Client: I have an antibody Fv designed against the chemotaxis protein CheW from Sphingomonadales. How does it sit on its target?

The target sequence: MQDLYLIVEVAGQRAALPACYVESVVEVEDIAPVPCAPPHVFGLFALRSRVLTVIDTIAALGEGRSAAGEKQAVIVTVDGHLYGLLVDNVDDVVAIEAAPAQPRALLSPGWVRFSTGVLEHEGQPLLLIDVPAMIAGPLDLAA

The starting design: VH: QITLKESGPTLVKPTQTLTLTCTFSGFSSLDNLHPRSWIRQPPGKALEWLASIKNLKVKTYNPSLKSRLTVTKDTSKNQVVLTMTNMDPVDTATYYCARLSLWEFDYWGQGTLVTVSS VL: DIQMTQSPSSLSTSVGDRVTITCRASQDIDNQLAWYQQKPGKAPKLLIYNASTLQSGVASRFSGSGSGTDFTFTISSLQPEDVATYFCQQDLSTPYTFGQGTKLEIK

Here is the predicted structure of the unmutated complex.
Amino acid sequence: MQDLYLIVEVAGQRAALPACYVESVVEVEDIAPVPCAPPHVFGLFALRSRVLTVIDTIAALGEGRSAAGEKQAVIVTVDGHLYGLLVDNVDDVVAIEAAPAQPRALLSPGWVRFSTGVLEHEGQPLLLIDVPAMIAGPLDLAA
Amino acid sequence: QITLKESGPTLVKPTQTLTLTCTFSGFSSLDNLHPRSWIRQPPGKALEWLASIKNLKVKTYNPSLKSRLTVTKDTSKNQVVLTMTNMDPVDTATYYCARLSLWEFDYWGQGTLVTVSS
Amino acid sequence: DIQMTQSPSSLSTSVGDRVTITCRASQDIDNQLAWYQQKPGKAPKLLIYNASTLQSGVASRFSGSGSGTDFTFTISSLQPEDVATYFCQQDLSTPYTFGQGTKLEIK
Repeated sequence: MQDLYLIVEVAGQRAALPACYVESVVEVEDIAPVPCAPPHVFGLFALRSRVLTVIDTIAALGEGRSAAGEKQAVIVTVDGHLYGLLVDNVDDVVAIEAAPAQPRALLSPGWVRFSTGVLEHEGQPLLLIDVPAMIAGPLDLAA
Repeated sequence: QITLKESGPTLVKPTQTLTLTCTFSGFSSLDNLHPRSWIRQPPGKALEWLASIKNLKVKTYNPSLKSRLTVTKDTSKNQVVLTMTNMDPVDTATYYCARLSLWEFDYWGQGTLVTVSS
Repeated sequence: DIQMTQSPSSLSTSVGDRVTITCRASQDIDNQLAWYQQKPGKAPKLLIYNASTLQSGVASRFSGSGSGTDFTFTISSLQPEDVATYFCQQDLSTPYTFGQGTKLEIK
């Protein structure tokens, strides 16, 4: 049994995305801004005629805002809808069999909200991203 | 440099189970995000999508054939295996392995002809 | 399931001629359509996706147009190496379905 994870870097933190959500990794540019969008929404992007919401993962974590310009996005599907998660870097796809563990160190409030545990790969920790929570964002819960 | 190659029996008797293996190479590790697919083409007829697999948790099957199909993937061996039960002469076809890139099949194996005959 | 119907089923024409093949979907598929070329004894080759976008490395004489239910594939000036069967595929939803194909021959 192989559980696949995409290893990424988000806000300076090594992290993992469950591959079951992931459709592709693309470089994005010309993302259309959305005035008055929730803070974690970076904008809109057209991927082969499908418009998808781009999530500013740095903003979602409360770590600032992503810079303008060329970016990498991980395209994910949640509940039949496409989203782009901005990432600082994409590393590799790896198989990990061990279940996620509790983190040993204190996490920032953003990472507490948007991670589901810690995976270990080659002796190094990876924060497991809660993809649906990241898409929903911090302010959507304040309704 | 990117290849997909189908292997398995070329002759199967009616009611037997067909097992085909697709071996892929020349892909980067990131390519494991793109599903591998099985598509068949009966002689002189249209292509028919059978199944796609990203990993053991994420697979899709053609509903008309779902009860007869099983697909598995071994990422360490760069292999996908198709199992199709209760073969019938109408299942005679060339079976292709292909990569699904988002929603299109952009790399194809050469195909393997499987004849179902007594 | 979304049914894909092509016309004509076969076509014989001369080098240099303009070739037009149509594909009709049984329901609105927006622009979620691809075109493939299959030469005898070979695997299909993707030519066009998203109804009108040429795949990398595909000659500019190939083009596609349409949206909704009616789509057109065009070869602007037929070349000898274009002898093949051409078929469309909807990529909107599973099961992915293909047209029955149009066999293109040279007179």

Consultant: All structures and binding outcomes here are computed, not measured. HC and LC mark the antibody's heavy and light chains, each numbered sequentially.

In CDR-H1, HC Leu30 and Leu33 lie against a target patch of Val22, Asp92 and Val93. CDR-H2 meets the target's N-terminus and the region around Cys20. CDR-H3 and the light chain gather around the target's Arg48, Ser49 and Arg50. We compare each variant with the baseline, the best design so far.

Client: What happens on changing HC glutamate 104 to threonine?

Consultant: This variant is predicted to bind much more tightly and becomes the baseline. In CDR-H3, a salt bridge to target Arg48 gives way to a hydrogen bond. HC Trp103 loses its contact with that arginine, but HC Leu102 and LC Gln32 gain hydrogen bonds to it, and LC Asp91 forms a salt bridge with target Arg50. The shorter side chain may let its neighbours settle more favorably.

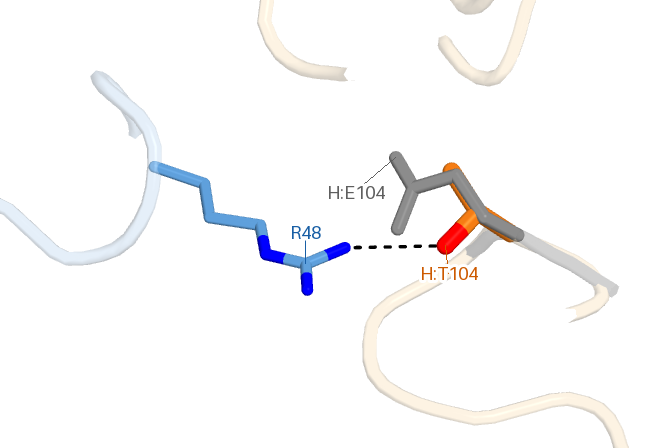
HC glutamate 104 to threonine beside target Arg48, with the old side chain gray, the new one orange and the target blue. The close-ups each come from a single predicted structure, whose polar contacts are dashed; a bond that most other predictions lack is treated as absent in the text.

Client: And HC threonine 104 to tyrosine?

Consultant: That is expected to be a much weaker binder. Threonine hydrogen bonds to target Arg48, whereas tyrosine yields no reliable model of the complex. The ring may be too bulky here.

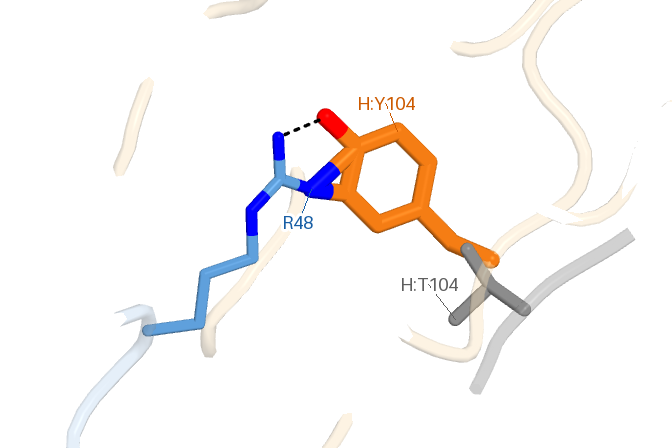
HC threonine 104 to tyrosine, beside target Arg48.

Client: What about HC leucine 30 to alanine, in CDR-H1?

Consultant: It is predicted to bind far more weakly. Leucine rests against target Val90 and Asp92, and a methyl group probably cannot cover that surface. The variant's placement is too uncertain to confirm this.

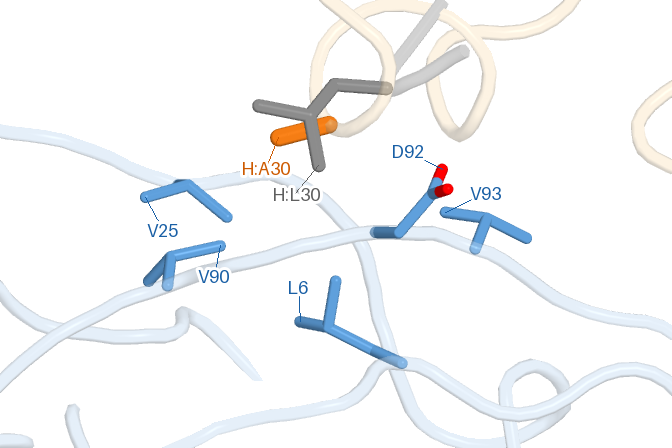
HC leucine 30 to alanine, with target Val90, Asp92 and Val93.

Client: How does HC asparagine 55 to alanine fare, in CDR-H2?

Consultant: The result is expected to be a stronger binder, so the mutation is kept. Alanine preserves the contact with target Leu4 and adds Ala19 and Cys20, suggesting that a small nonpolar group fits well against this helical turn. Next door, HC Lys54 trades hydrogen bonds to the target backbone at Ala19 and Val22 for one at Cys20, and gains a salt bridge with target Glu23.

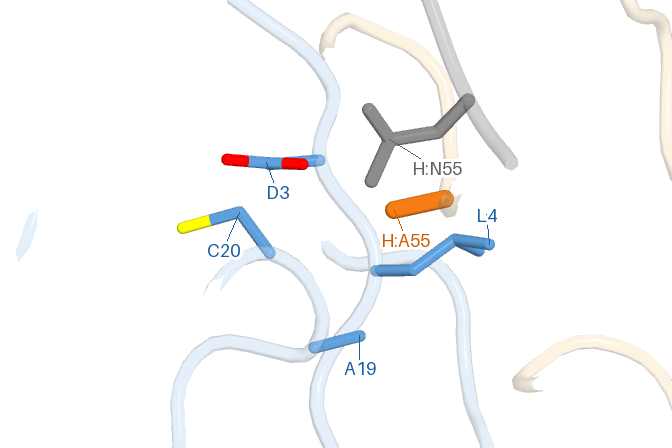
HC asparagine 55 to alanine, with target Leu4, Ala19 and Cys20.

Client: What does HC leucine 33 to tyrosine do?

Consultant: This Fv is predicted to bind much more weakly. The CDR-H1 leucine sits against target Val22 and Val93, and with tyrosine no trustworthy arrangement emerges. A large ring with a polar tip may not fit against those valines.

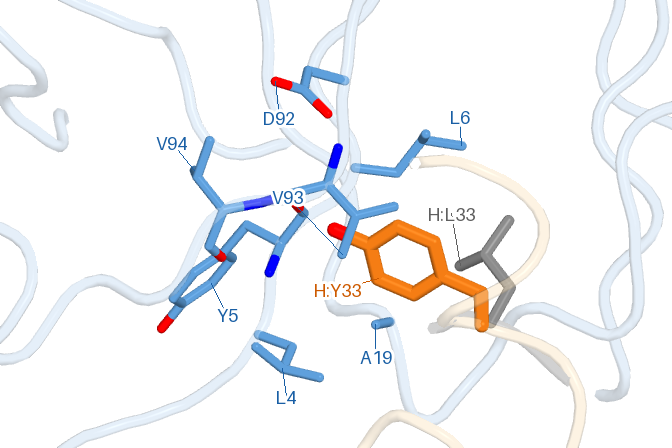
HC leucine 33 to tyrosine, overlaid on the baseline pose, with target Leu6, Ala19 and Val93.

Client: And HC lysine 57 to threonine, in CDR-H2?

Consultant: It is predicted to bind more tightly, and joins HC Thr104 and Ala55 in the baseline. Lysine lies against target Met1 and Asp3. Threonine both touches and hydrogen bonds to Asp3, and the HC Leu56 backbone gains a hydrogen bond to it too. These bonds plausibly outweigh the contact HC Ala55 loses with target Leu4.

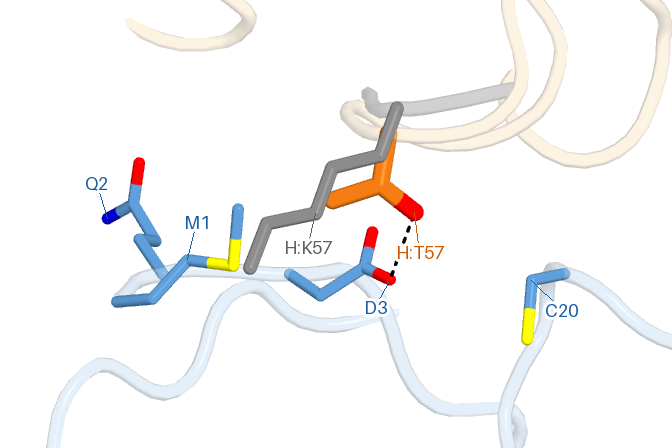
HC lysine 57 to threonine, with target Met1 and Asp3.

Client: Suppose we change HC alanine 55 to aspartate?

Consultant: Then the design is expected to be a far weaker binder. Alanine nestles against target Ala19 and Cys20, while aspartate only grazes Leu4 and Cys20. HC Lys54 returns to its earlier backbone partners and loses its salt bridge with target Glu23. A carboxylate is costly to strip of water, which may make it a poor match for this nonpolar spot.

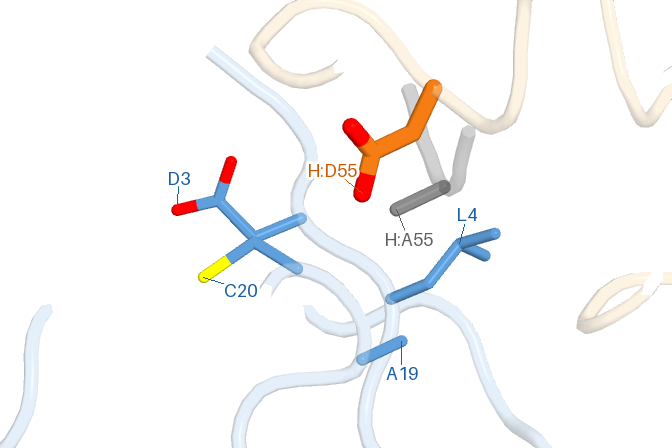
HC alanine 55 to aspartate, with target Leu4, Ala19 and Cys20.

Client: How about HC leucine 30 to glycine?

Consultant: The glycine variant is predicted to bind more weakly. Packing against target Val90 and Asp92 dwindles to faint contact with Asp92 and Val93, consistent with this strand favoring a side chain that covers it. The contacts do not explain why alanine, on an earlier baseline, costs more.

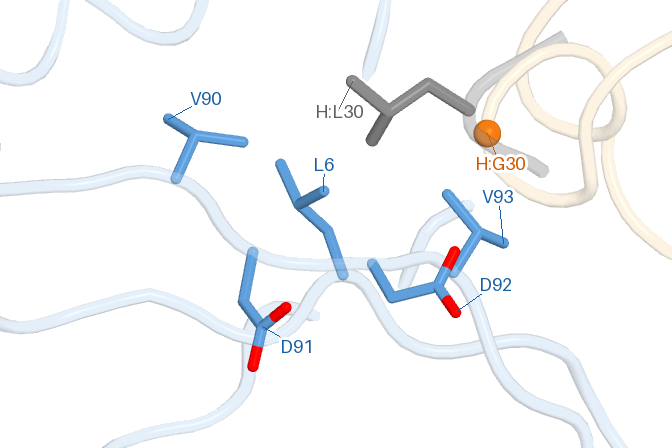
HC leucine 30 to glycine, with target Val90, Asp92 and Val93.

Client: And HC leucine 30 to histidine?

Consultant: This is also expected to be a weaker binder. Histidine gives up leucine's contacts and merely brushes target Val93. Size alone seems insufficient, since a flat, polar ring is a poor copy of a branched hydrocarbon.

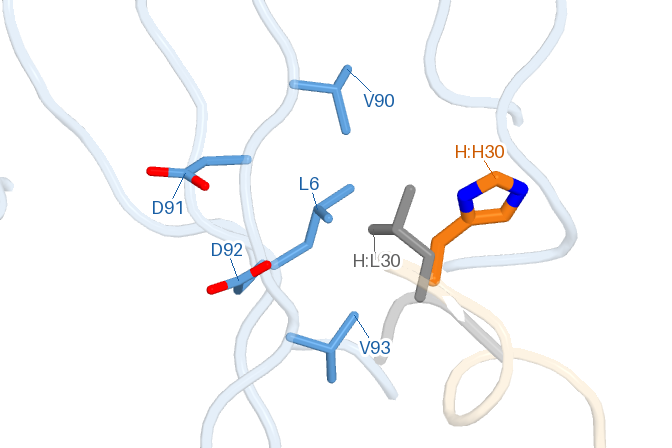
HC leucine 30 to histidine, with target Val90, Asp92 and Val93.

Client: What about LC glutamine 32 to isoleucine, in CDR-L1?

Consultant: With isoleucine, the Fv is predicted to bind more weakly. Both side chains lie against target Arg50, but glutamine also hydrogen bonds to it and to the backbone of target Arg48. Isoleucine's side chain can make neither bond, which probably explains the loss.

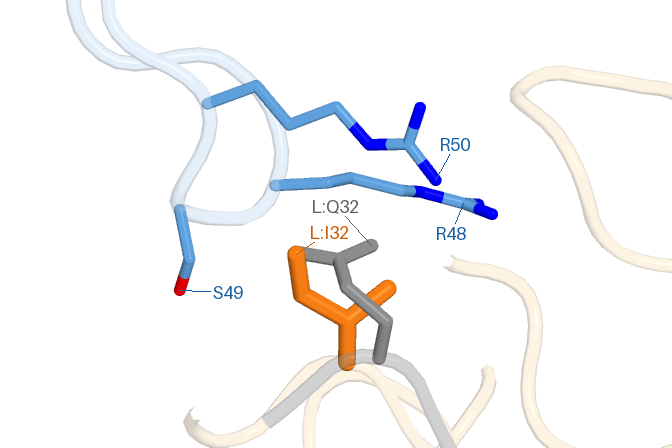
LC glutamine 32 to isoleucine, with target Arg48, Ser49 and Arg50.

Client: How does HC leucine 33 to valine compare?

Consultant: Predicted binding is about the same, and the baseline keeps leucine. Of leucine's target partners, now Leu6, Val22 and Val93, valine retains only Val22. A compact aliphatic group touching that residue may be enough.

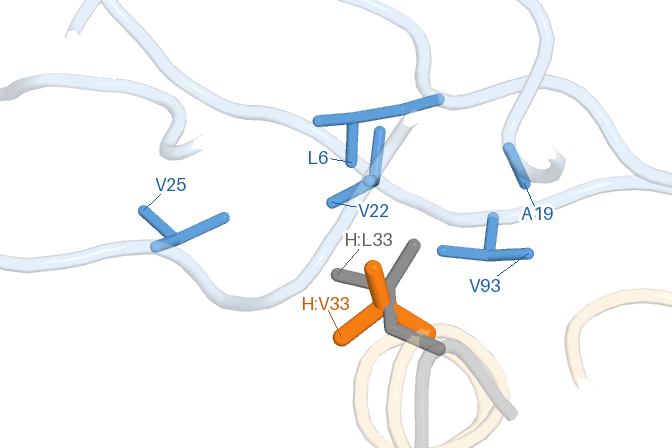
HC leucine 33 to valine, with target Leu6, Val22 and Val93.

Client: What follows from HC threonine 57 to asparagine?

Consultant: It is expected to be a much weaker binder. Asparagine loses threonine's hydrogen bond and packing with target Asp3, and hardly reaches target Cys20. HC Leu56 loses its bond to that aspartate too, and HC Lys54 shifts from target Cys20 to Val22. The position seems to depend on threonine's shape as well as its polarity.

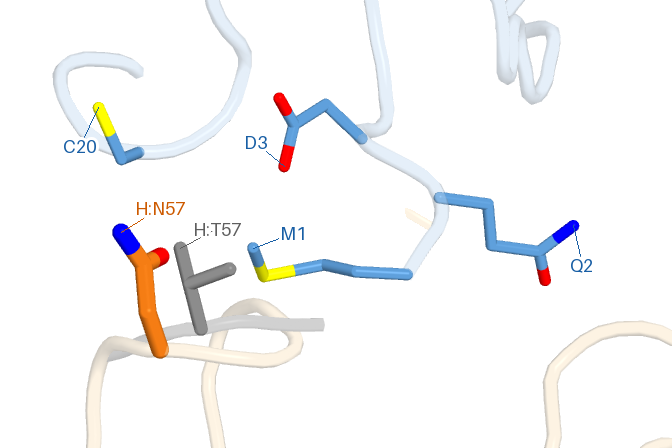
HC threonine 57 to asparagine, with target Asp3 and Cys20.

Client: What does HC leucine 33 to tyrosine do on the current baseline?

Consultant: Again, it is predicted to bind far more weakly. Leucine touches target Leu6, Val22 and Val93, whereas the tyrosine variant cannot be placed with confidence. Given that valine is tolerated, the likely problem is added bulk or polarity.

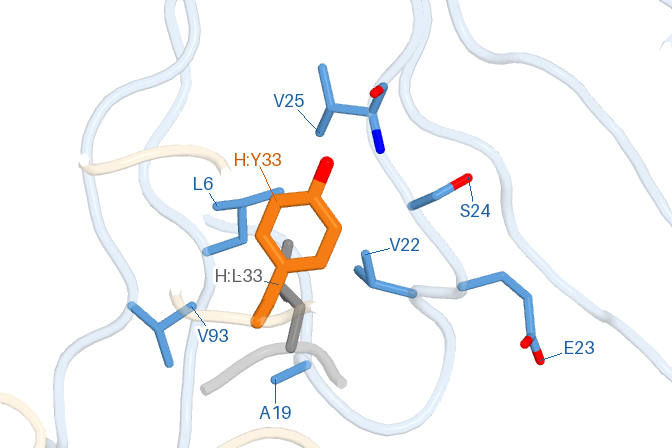
HC leucine 33 to tyrosine, with target Leu6, Val22 and Val93.

Client: And HC tryptophan 103 to leucine, in CDR-H3?

Consultant: A much weaker binder is expected. Tryptophan lies against target Arg50 and Leu82, while leucine finds no lasting contact. HC Leu102 also loses its hydrogen bond to target Arg48, and LC Asn31 its bond to target Ser49. A broad aromatic ring suits both arginine and leucine as partners, and may brace the surrounding interface.

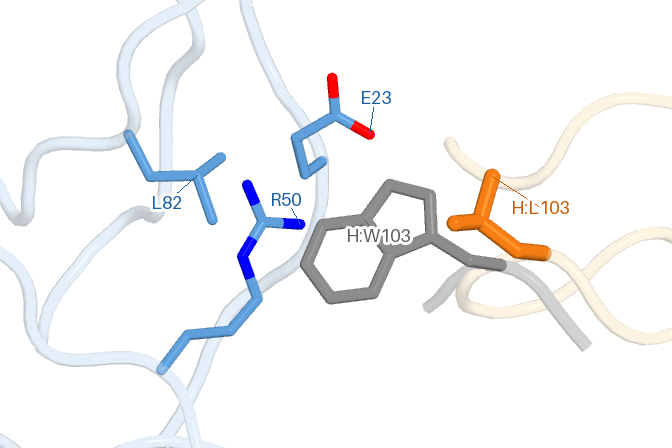
HC tryptophan 103 to leucine, with target Glu23, Arg50 and Leu82.

Client: In the same loop, what about HC serine 101 to aspartate?

Consultant: It is predicted to bind about as tightly as the baseline, so serine stays. Serine scarcely meets target Arg48, while aspartate makes a hydrogen bond to it through its own backbone. The new charge forms no salt bridge, which may be why it brings no clear benefit.

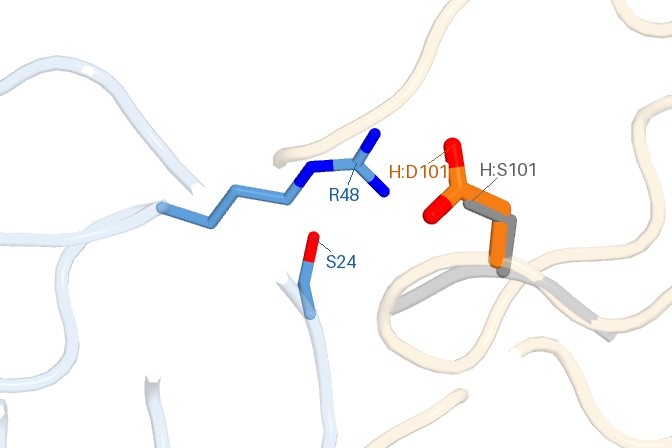
HC serine 101 to aspartate, with target Ser24 and Arg48.

Client: How does HC tryptophan 103 to alanine fare?

Consultant: That variant is predicted to bind much more weakly. The packing against target Arg50 and Leu82 disappears, and HC Leu102 loses its contact with target Leu47 and its hydrogen bond to Arg48. New contacts from HC Leu33 and LC Asn50 apparently cannot compensate. As with leucine, the side chain seems too small to replace the ring.

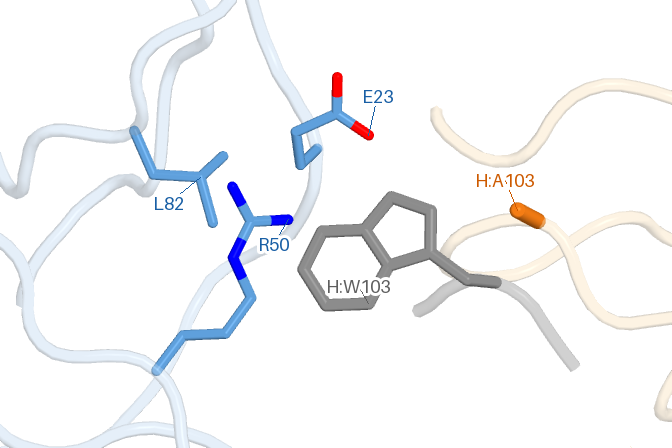
HC tryptophan 103 to alanine, with target Glu23, Arg50 and Leu82.

Client: What about HC lysine 54 to serine, in CDR-H2?

Consultant: This is expected to be a far weaker binder. Lysine touches target Cys20, hydrogen bonds to its backbone and pairs with target Glu23. Serine probably lacks the reach and charge to substitute, though there is no dependable model of its complex.

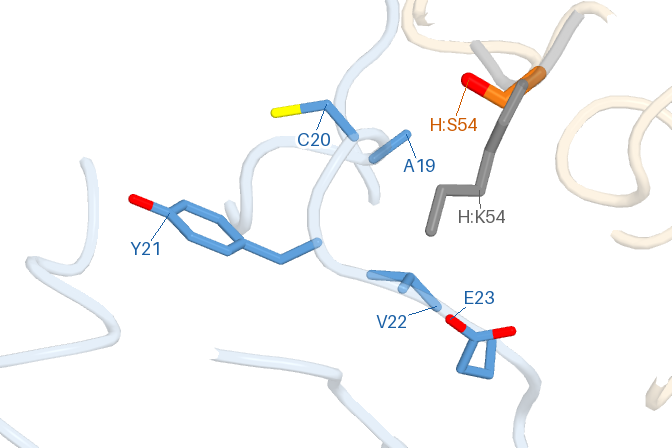
HC lysine 54 to serine, overlaid on the baseline pose, with target Cys20, Val22 and Glu23.

Client: Which design comes out best overall?

Consultant: The one combining HC glutamate 104 to threonine, HC asparagine 55 to alanine and HC lysine 57 to threonine. It is predicted to bind much more tightly than the starting design, and its interface is modelled with confidence.

Its sequence: VH: QITLKESGPTLVKPTQTLTLTCTFSGFSSLDNLHPRSWIRQPPGKALEWLASIKALTVKTYNPSLKSRLTVTKDTSKNQVVLTMTNMDPVDTATYYCARLSLWTFDYWGQGTLVTVSS VL: DIQMTQSPSSLSTSVGDRVTITCRASQDIDNQLAWYQQKPGKAPKLLIYNASTLQSGVASRFSGSGSGTDFTFTISSLQPEDVATYFCQQDLSTPYTFGQGTKLEIK

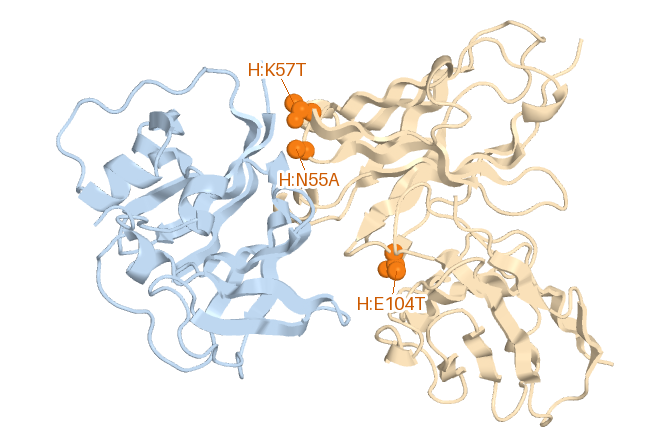
The whole final complex, with the target pale blue, the binder pale orange and the side chains that differ from the start as orange spheres.

Client: So what does this target want from a binder?

Consultant: Around target Arg48, Ser49 and Arg50, the predictions favor hydrogen bonds supported by a large aromatic ring. That means tryptophan at HC 103, glutamine at LC 32 and a compact threonine at HC 104. Negative charge is no automatic advantage beside these arginines: threonine outranks glutamate at HC 104, and aspartate at HC 101 makes little difference.

On the patch around target Val22, Val90 and Val93, they favor branched aliphatic side chains, with leucine at HC 30 and leucine or valine at HC 33.

In CDR-H2, they favor a long, positive lysine at HC 54 to reach target Cys20 and Glu23, a small nonpolar alanine at HC 55 against target Ala19 and Cys20, and threonine at HC 57 to hydrogen bond with target Asp3.

The predictions argue against tyrosine at HC 33 or 104, aspartate at HC 55 and shrinking HC 30, 54 or 103. They also disfavor histidine at HC 30, asparagine at HC 57 and isoleucine at LC 32, each of which roughly preserves size but loses the packing or hydrogen bonds that its position supplies.